# Reading the interface of a minibinder against a DUF2380 protein

The surface covered by this binder, on a DUF2380 domain-containing protein from Hyphomicrobiales, consisted mostly of loops, with a short stretch of helix and a little strand. It mixed hydrophobic side chains with polar groups and exposed backbone.

Target sequence: MRMANLTASVAIAVGVATSGPAAAAPVKAAVFDFELVDTSTEGQLQGVRDDQTQRLRRTTEDVREALEGAGLALVDIGPAREQLEDVKAVHDCVPCARTAAETLGADYAVLGHVQKVSNLILNINVQVVDVKTGKTVRGGSADIRGNTDESWDRGTRYLMKNSILKEPLPAAGAR

Starting binder, 71 residues in three helices: QNADEYQQQALDDLQEQEENTDDGGDLDYLDRLKAHTKLLAKMIRATKDPELKARMEKSFEGYVKHIEAMQ

Structure prediction before any mutation:
């Protein structure tokens, strides 16, 4: 009586065929450039500062490195920069980031910004968006207690380790 | 000193404080917040521009609320 085994095998094979076509390659992430939201008195008086611009670039690279260390493959966002040049705040436009990430062939769009309330009160914010569903699957915030390379680096590492990557990211398109 | 020189000196003091590291824990951070709040109060008193003064007052309120949340 081998017919029951064949029927069960066919049902299992059908289920497998419908659930797994996207899992053959590493999950791909598009990490967009981190942006500064500066509402501080110091920012009003001083304007844009080169050290903060360089720190944003370092923060973006630190997030990219953390995601690579977690096993994600990073896509080059260079082709999307022209597409996004008219977007006032990419971190505040999930549809903009989603569409750009889709064009780049990414499975996730990663958006981030640093909010500066003062030189002593900042926070770093990261959001991970599933490109297929358009839903945020991971997000978090961490306090930064000084406007220095060391404080931003510490806050970024804390956020990535203890919030964003505390657990594996869900499979793309999964709940 | 005239108001412009006082305001620039206070801004320089604010920038100097941002170079401190957060290696002293919560108590050290709280002390720095309080020192920064006092400096901001001096800046508010010296500032004549109503728009800038109002922004400084909003920042001051933010510091006070942040300090209260830590205690």
């Amino acid at each position: 009586m081998r017919m029951a085994n064949l029927t069960a095998s066919v049902a299992i094979a059908v289920g497998v065929a419908t659930s797994g076509p996207a899992a053959a390659a590493p999950v791909k992430a598009a990490v967009f450039d981190f942006e500064l939201v500066d509402t501080s008195t110091e920012g009003q008086l001083q304007g844009v500062r080169d050290d903060q611009t360089q720190r944003l670039r370092r923060t973006t690279e630190d997030v990219r490195e953390a995601l690579e260390g977690a096993g994600l493959a990073l896509v080059d966002i260079g082709p999307a920069r022209e597409q996004l040049e008219d977007v006032k705040a990419v971190h505040d436009c999930v549809p903009c980031a989603r569409t750009a990430a889709e064009t780049l062939g990414a499975d996730y769009a990663v958006l981030g910004h640093v909010q500066k309330v003062s030189n002593l009160i900042l926070n770093i914010n990261v959001q991970v968006v599933d490109v297929k569903t358009g839903k945020t699957v991971r997000g978090g915030s961490a306090d930064i207690r000084g406007n220095t390379d060391e404080s931003w680096d510490r806050g970024t590492r804390y956020l990535m380790k203890n919030s964003i990557l505390k657990e594996p990211l869900p499979a793309a398109g999964a709940r | 000193q005239n108001a412009d020189e006082y305001q620039q000196q206070a801004l320089d003091d604010l920038q100097e404080q941002e170079e401190n590291t957060d290696d002293g824990g919560d108590l050290d951070y709280l002390d720095r917040l309080k020192a920064h709040t006092k400096l901001l109060a001096k800046m508010i008193r010296a500032t004549k521009d109503p728009e800038l003064k109002a922004r400084m007052e909003k920042s001051f309120e933010g510091y006070v609320k942040h300090i209260e949340a830590m205690q």

The main landmarks on the target were the loop and helix from Thr39 to Leu45, the loop from Val117 to Ile121, and Arg145. All structures and outcomes here were computed, and nothing was measured at the bench. Each mutant was compared with its parent, the best design up to that point.

## S59A

Ser59, in the binder's third helix, hydrogen-bonded to target Thr41. Replacing it with alanine was predicted to be deleterious, and the parent was kept. The mutant could not be placed reliably on the target. Since alanine lacks only the hydroxyl, that hydrogen bond probably helped to hold the starting pose.

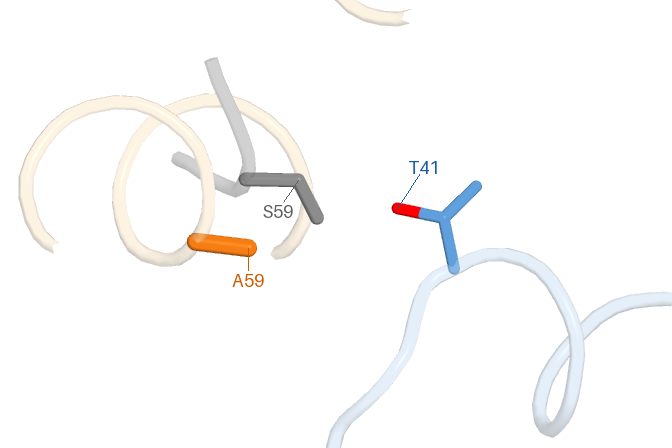
S59A beside target Thr41, with the old side chain in gray, the new one in orange and the target in blue. Throughout, dashed lines are the polar contacts of just the one model drawn; the text goes by what most predictions agree on, which may be fewer bonds.

## H36L

Binder His36, in the second helix, rested against target Leu120. Leucine here was predicted to be deleterious and was dropped. No dependable complex emerged. Pairing two leucines might look sensible, but this target loop also has polar backbone groups, which may have suited a side chain able to form hydrogen bonds.

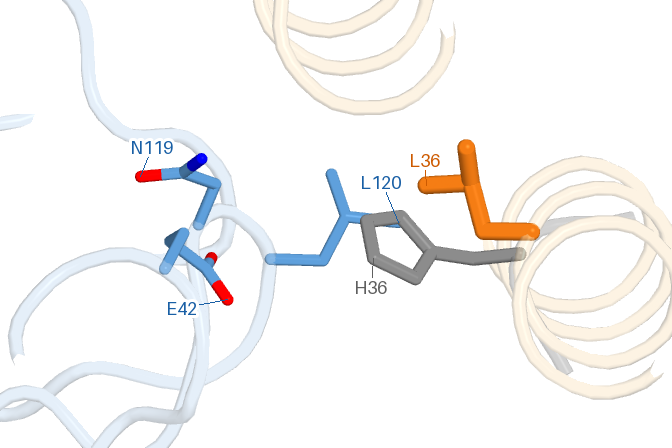
H36L with target Glu42, Asn119 and Leu120.

## E18S/Y29W/R55H

In the binder's first helix, Glu18 formed a salt bridge with target Arg49, touched Asn119 and hydrogen-bonded to Asn147. Binder Tyr29, in the second helix, lay against target Leu120 and Arg145 and bonded to the Leu120 backbone. Binder Arg55, in the third, bonded to target Gln44.

The combination was predicted to be strongly deleterious and gave no trustworthy pose. Several polar contacts were probably disturbed at once, so no single change could be blamed.

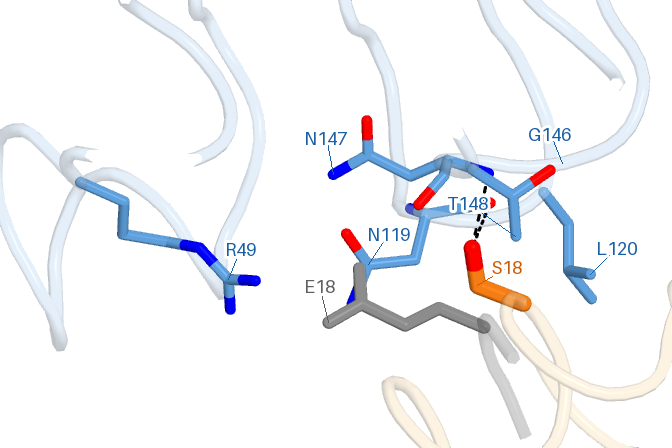
E18S with target Arg49, Asn119, Leu120, Gly146, Asn147 and Thr148.

## E18Q/L33R/M56L/Y63N

Besides Glu18, this mutant replaced the binder's second-helix Leu33, which sat against target Leu120 and Ile121. In the third helix, Met56 grazed target Thr41 and Leu45, while Tyr63 bonded to target Ser118 and covered Ile121.

A strongly deleterious effect was predicted, and the binder's placement became uncertain. A charge at position 33 and the loss of the ring at 63 plausibly spoiled the hydrophobic cover over target Ile121, although neither was tested alone.

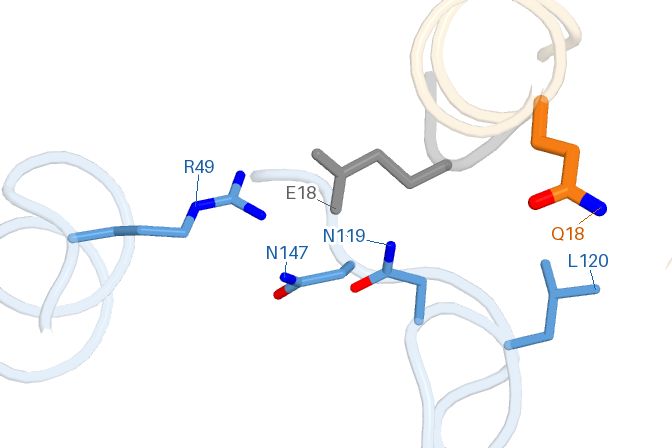
E18Q, laid onto the parent's pose, with target Arg49, Asn119, Leu120 and Asn147.

## E18D/D22R/G25I

Binder Glu18, the partner of target Arg49, was shortened by one carbon. Asp22, in a binder loop, only brushed target Arg154, as second-helix Gly25 did target Arg145. These changes were predicted to be highly deleterious, leaving the parent in place. There were no reliable contacts to inspect, but a new arginine near the target's arginines may have been repelled.

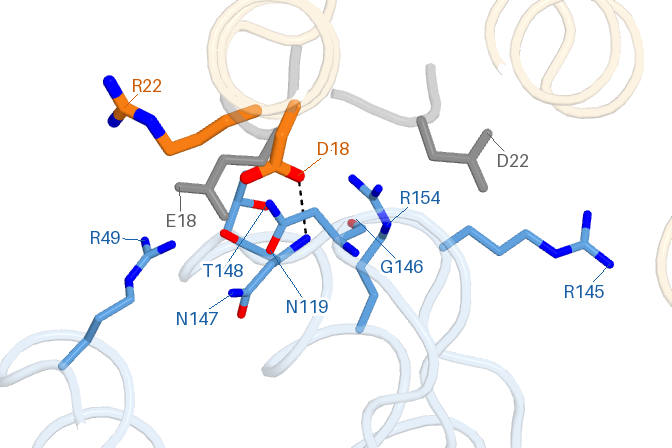
E18D and D22R with target Arg49, Asn119, Arg145, Gly146, Asn147, Thr148 and Arg154.

## D13L/K34R/L40I

Asp13 in the binder's first helix, and Lys34 and Leu40 in its second, had no consistent contact with the target. Changing them was predicted to be strongly beneficial, and this mutant became the parent.

The binder shifted, bringing its Ile40 and Ile44 against target Thr41, and its Leu52 and Met56 against target Gln44. The hydrogen bonds from Ser59 to target Thr41 and from Tyr63 to target Ser118 disappeared. Closer packing around the target helix probably outweighed those losses. Only Ile40 among the new residues touched the target, but the other two could have contributed through the binder's fold.

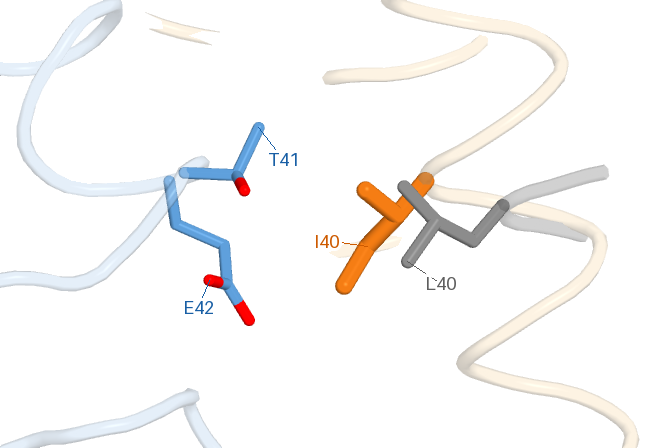
L40I with target Thr41 and Glu42.

## L11V/E18L/L33K

The binder's first-helix Leu11 touched target Leu45, and its Leu33 covered target Leu120 and Ile121. Binder Glu18 still paired with target Arg49 and bonded to Asn119 and Asn147, though it lay near the like-charged Asp51.

This mutant was predicted to be strongly deleterious and had no convincing docked arrangement. As with L33R, a charge facing two hydrophobic target residues was a reasonable suspect, again with other changes clouding the picture.

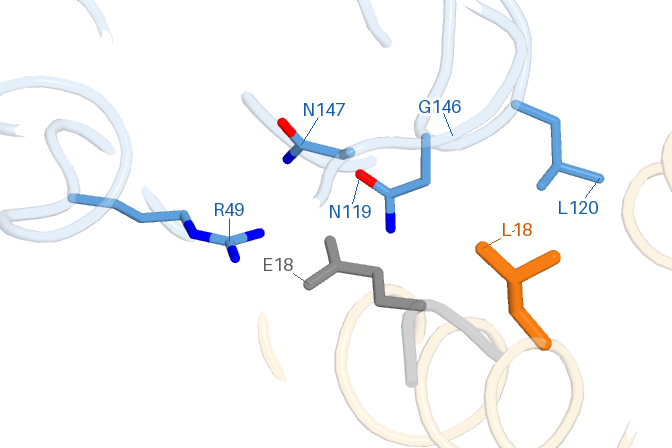
E18L, laid onto the parent's pose, with target Arg49, Asn119, Leu120, Gly146 and Asn147.

## D31E

Binder Asp31, in the second helix, had no regular partner on the target. Glutamate was predicted to be neutral and was not retained. It also stayed clear of the target, although binder Met56 lost contact with target Leu45. Keeping the same charge outside the interface presumably altered little.

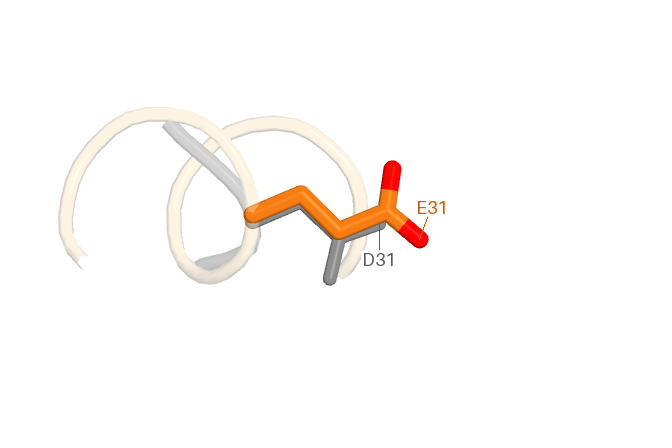
D31E, with no target residue close enough to draw.

## D26P/I44G/M70I

In the binder's second helix, Asp26 formed a salt bridge with target Arg145 and Ile44 leaned on target Thr41. Third-helix Met70 just reached target Ile121. The predicted effect was strongly deleterious, so the parent stood.

Neither Pro26 nor Gly44 kept a target contact, and Ile70 only skimmed target Arg145. The pose moved, taking binder Met56 off target Gln44 and Leu45. Proline and glycine may have weakened the helix as well as removing contacts. The original hydrogen bonds of binder Ser59 and Tyr63 returned, so these bonds were no sign of a better design.

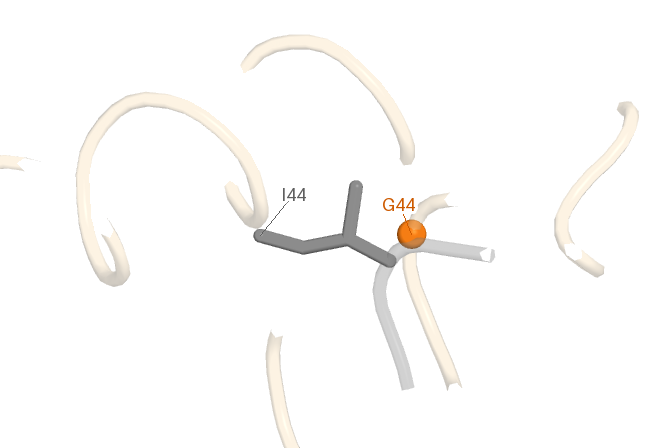
I44G, with the parent laid onto the new pose and no target residue close enough to draw.

## A69K

Ala69, near the end of the binder's third helix, made no lasting target contact. The prediction for lysine was neutral, and it was not carried forward. It found no partner either, and probably pointed into solvent.

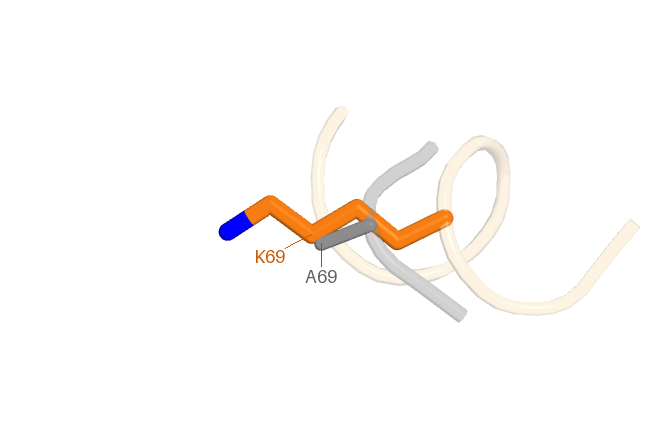
A69K, with no target residue near enough to be shown.

## E18W/D26Y/S59L

Binder Glu18 and Asp26 held the salt bridges to target Arg49 and Arg145. Binder Ser59 now nestled against target Ser40 and Thr41, bonding to Gln44 and the Thr39 backbone. Enlarging all three was predicted to be severely deleterious.

In a shifted pose, Trp18 lay on target Asn119 and Leu120, Tyr26 hardly reached target Arg145, and Leu59 met target Val117. Binder Ile40 came away from target Thr41. The added bulk apparently could not make up for both salt bridges and the earlier fit.

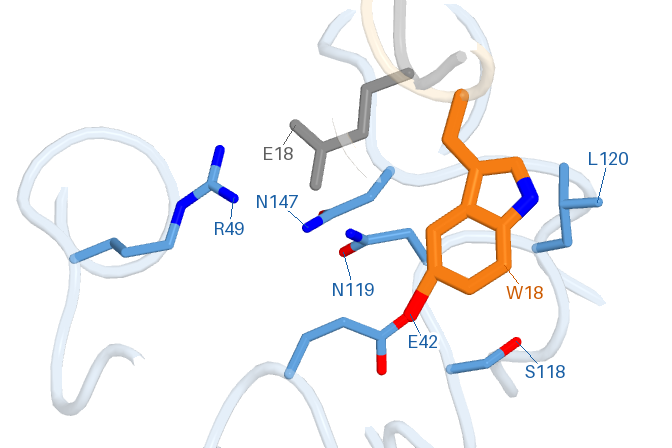
E18W with target Glu42, Arg49, Ser118, Asn119, Leu120 and Asn147.

## L11M/E18D/D22Y/H36N

In the parent, Leu11 contacted target Leu45, while Glu18 and Asp22 paired with target Arg49 and Arg154. Binder His36 bonded to target Glu42 and touched Leu120. Together, the four changes were predicted to be strongly deleterious. No credible pose remained to explain why, though Tyr22 had given up a charge and the shorter Asp18 and Asn36 may have missed their partners.

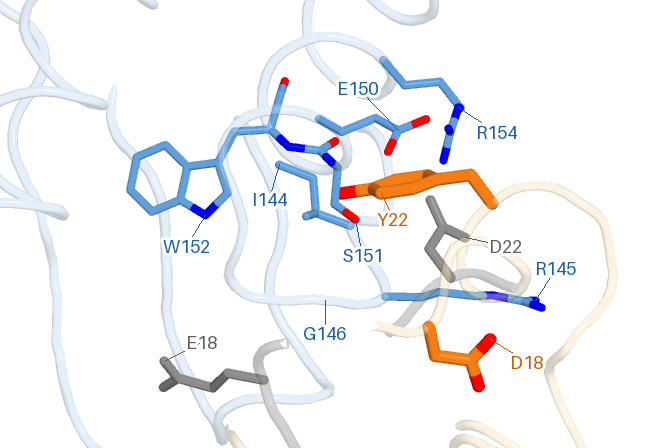
E18D and D22Y, laid onto the parent's pose, with target Ile144, Arg145, Gly146, Glu150, Ser151, Trp152 and Arg154.

## S59A in the D13L/K34R/L40I parent

Here binder Ser59 bonded to target Gln44 and the Thr39 backbone, and touched Ser40 and Thr41. This time alanine was predicted to be neutral, and the parent kept its serine.

Ala59 still sat against target Thr41, while binder Met56 slipped off target Leu45. The extra packing around the target helix may have made the hydroxyl dispensable. A verdict on one change need not survive a shift in pose.

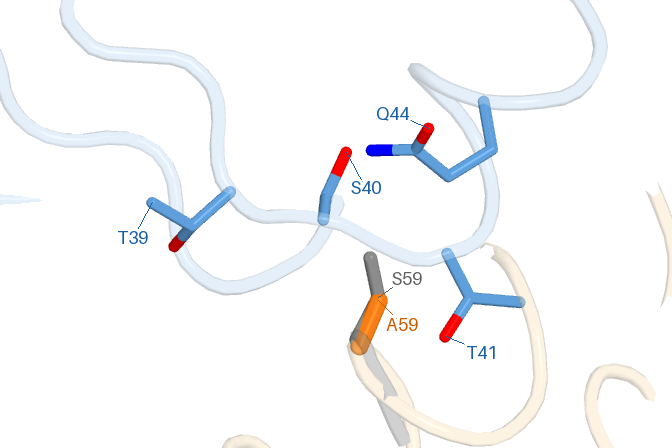
S59A with target Thr39, Ser40, Thr41 and Gln44.

## Q1M/E18M/A35E/H36E

The binder's terminal Gln1 and second-helix Ala35 had no stable target contacts. Its Glu18 paired with target Arg49 close to Asp51, and its His36 engaged target Glu42 and Leu120. The set was predicted to be beneficial and became the parent.

Glu36 hydrogen-bonded to target Ser118 and the backbone of Asn119 and Leu120, despite the nearby negative charge of target Glu42. A carboxylate is well suited to accepting bonds from a loop's amides. Met18 lay against target Asn119 and Asn147, shedding both the salt bridge and the repulsion. Elsewhere, binder Met70 gained contact with target Ile121, while binder Arg55 lost its bond to target Gln44 and binder Met56 left target Leu45. The Glu36 network offered a plausible explanation, but no mutant isolated it.

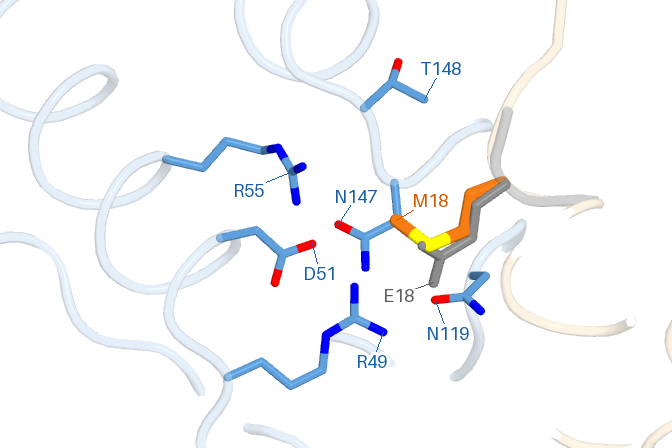
E18M with target Arg49, Asp51, Arg55, Asn119, Asn147 and Thr148.

## L11S/D22S/S59T

Binder Leu11 touched target Leu45 and Gln46, and binder Asp22 engaged target Ser151 and Arg154. Binder Ser59 remained against target Thr41, bonded to Gln44 and the Thr39 backbone. Predicted to be strongly deleterious, this mutant was discarded.

Neither new serine held a target contact, and Thr59 bonded to target Thr41 as the binder moved. Binder Glu36 lost its bonds to target Ser118 and the Asn119 backbone, suggesting that the damage spread beyond the changed positions.

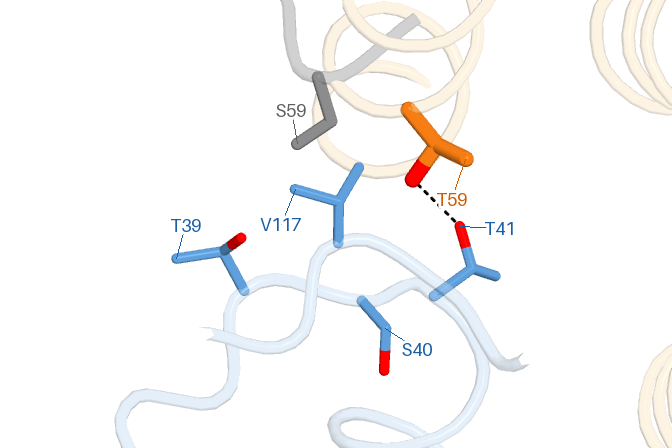
S59T, with the parent laid onto the new pose, beside target Thr39, Ser40, Thr41 and Val117.

## R55T

Binder Arg55 still lay against target Gln44 but no longer hydrogen-bonded to it. Threonine was predicted to be beneficial and was carried forward.

Thr55 kept that contact, and binder Met56 regained target Leu45, while the binder's Gln7 and Leu11 lost their contacts in that area. The smaller side chain may have let the third helix settle more comfortably against the target helix.

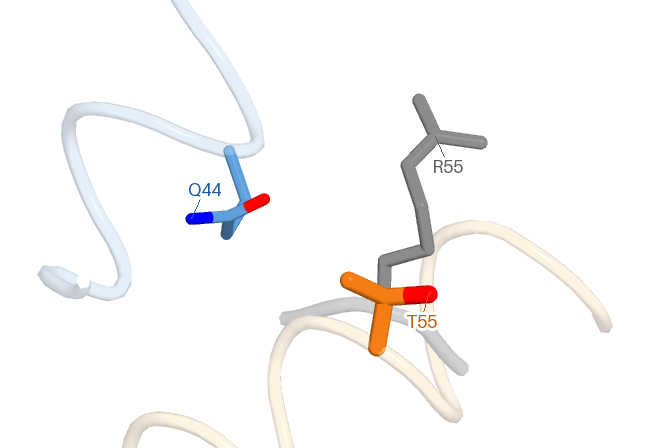
R55T with target Gln44.

## What the predictions favored

The best design combined D13L/K34R/L40I, Q1M/E18M/A35E/H36E and R55T. It was predicted to be far better than the start, with a confidently modelled interface.

Final sequence: MNADEYQQQALDLLQEQMENTDDGGDLDYLDRLREETKLIAKMIRATKDPELKATMEKSFEGYVKHIEAMQ

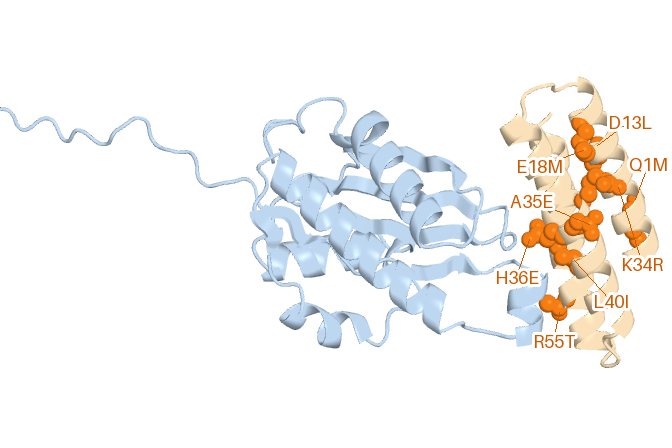
The final complex, with the target in pale blue, the binder in pale orange and side chains that differ from the start as orange spheres.

The binder's second and third helices carried the interface. Over the target's Val117 to Ile121 loop, the predictions favored hydrophobic and ring-bearing side chains, supplied by binder Tyr29, Leu33, Tyr63 and His66, with Arg32 also touching target Leu120. Binder Tyr29 and Glu36 provided hydrogen bonds to that loop's backbone, and the acidic Asp26 paired with target Arg145.

Around target Thr41, Gln44 and Leu45, the favored arrangement was aliphatic packing from binder Ile40, Ile44, Leu52 and Met56, with compact residues at 55 and 59. Binder position 18 did not need its salt bridge, even though it was changed in many deleterious mutants.

The predictions argued against leucine at binder position 36 in the starting design. Less directly, because these changes came in groups, they also disfavored positive charge at 33, loss of the acid at 26, glycine at 44 and side chains larger than serine at 59.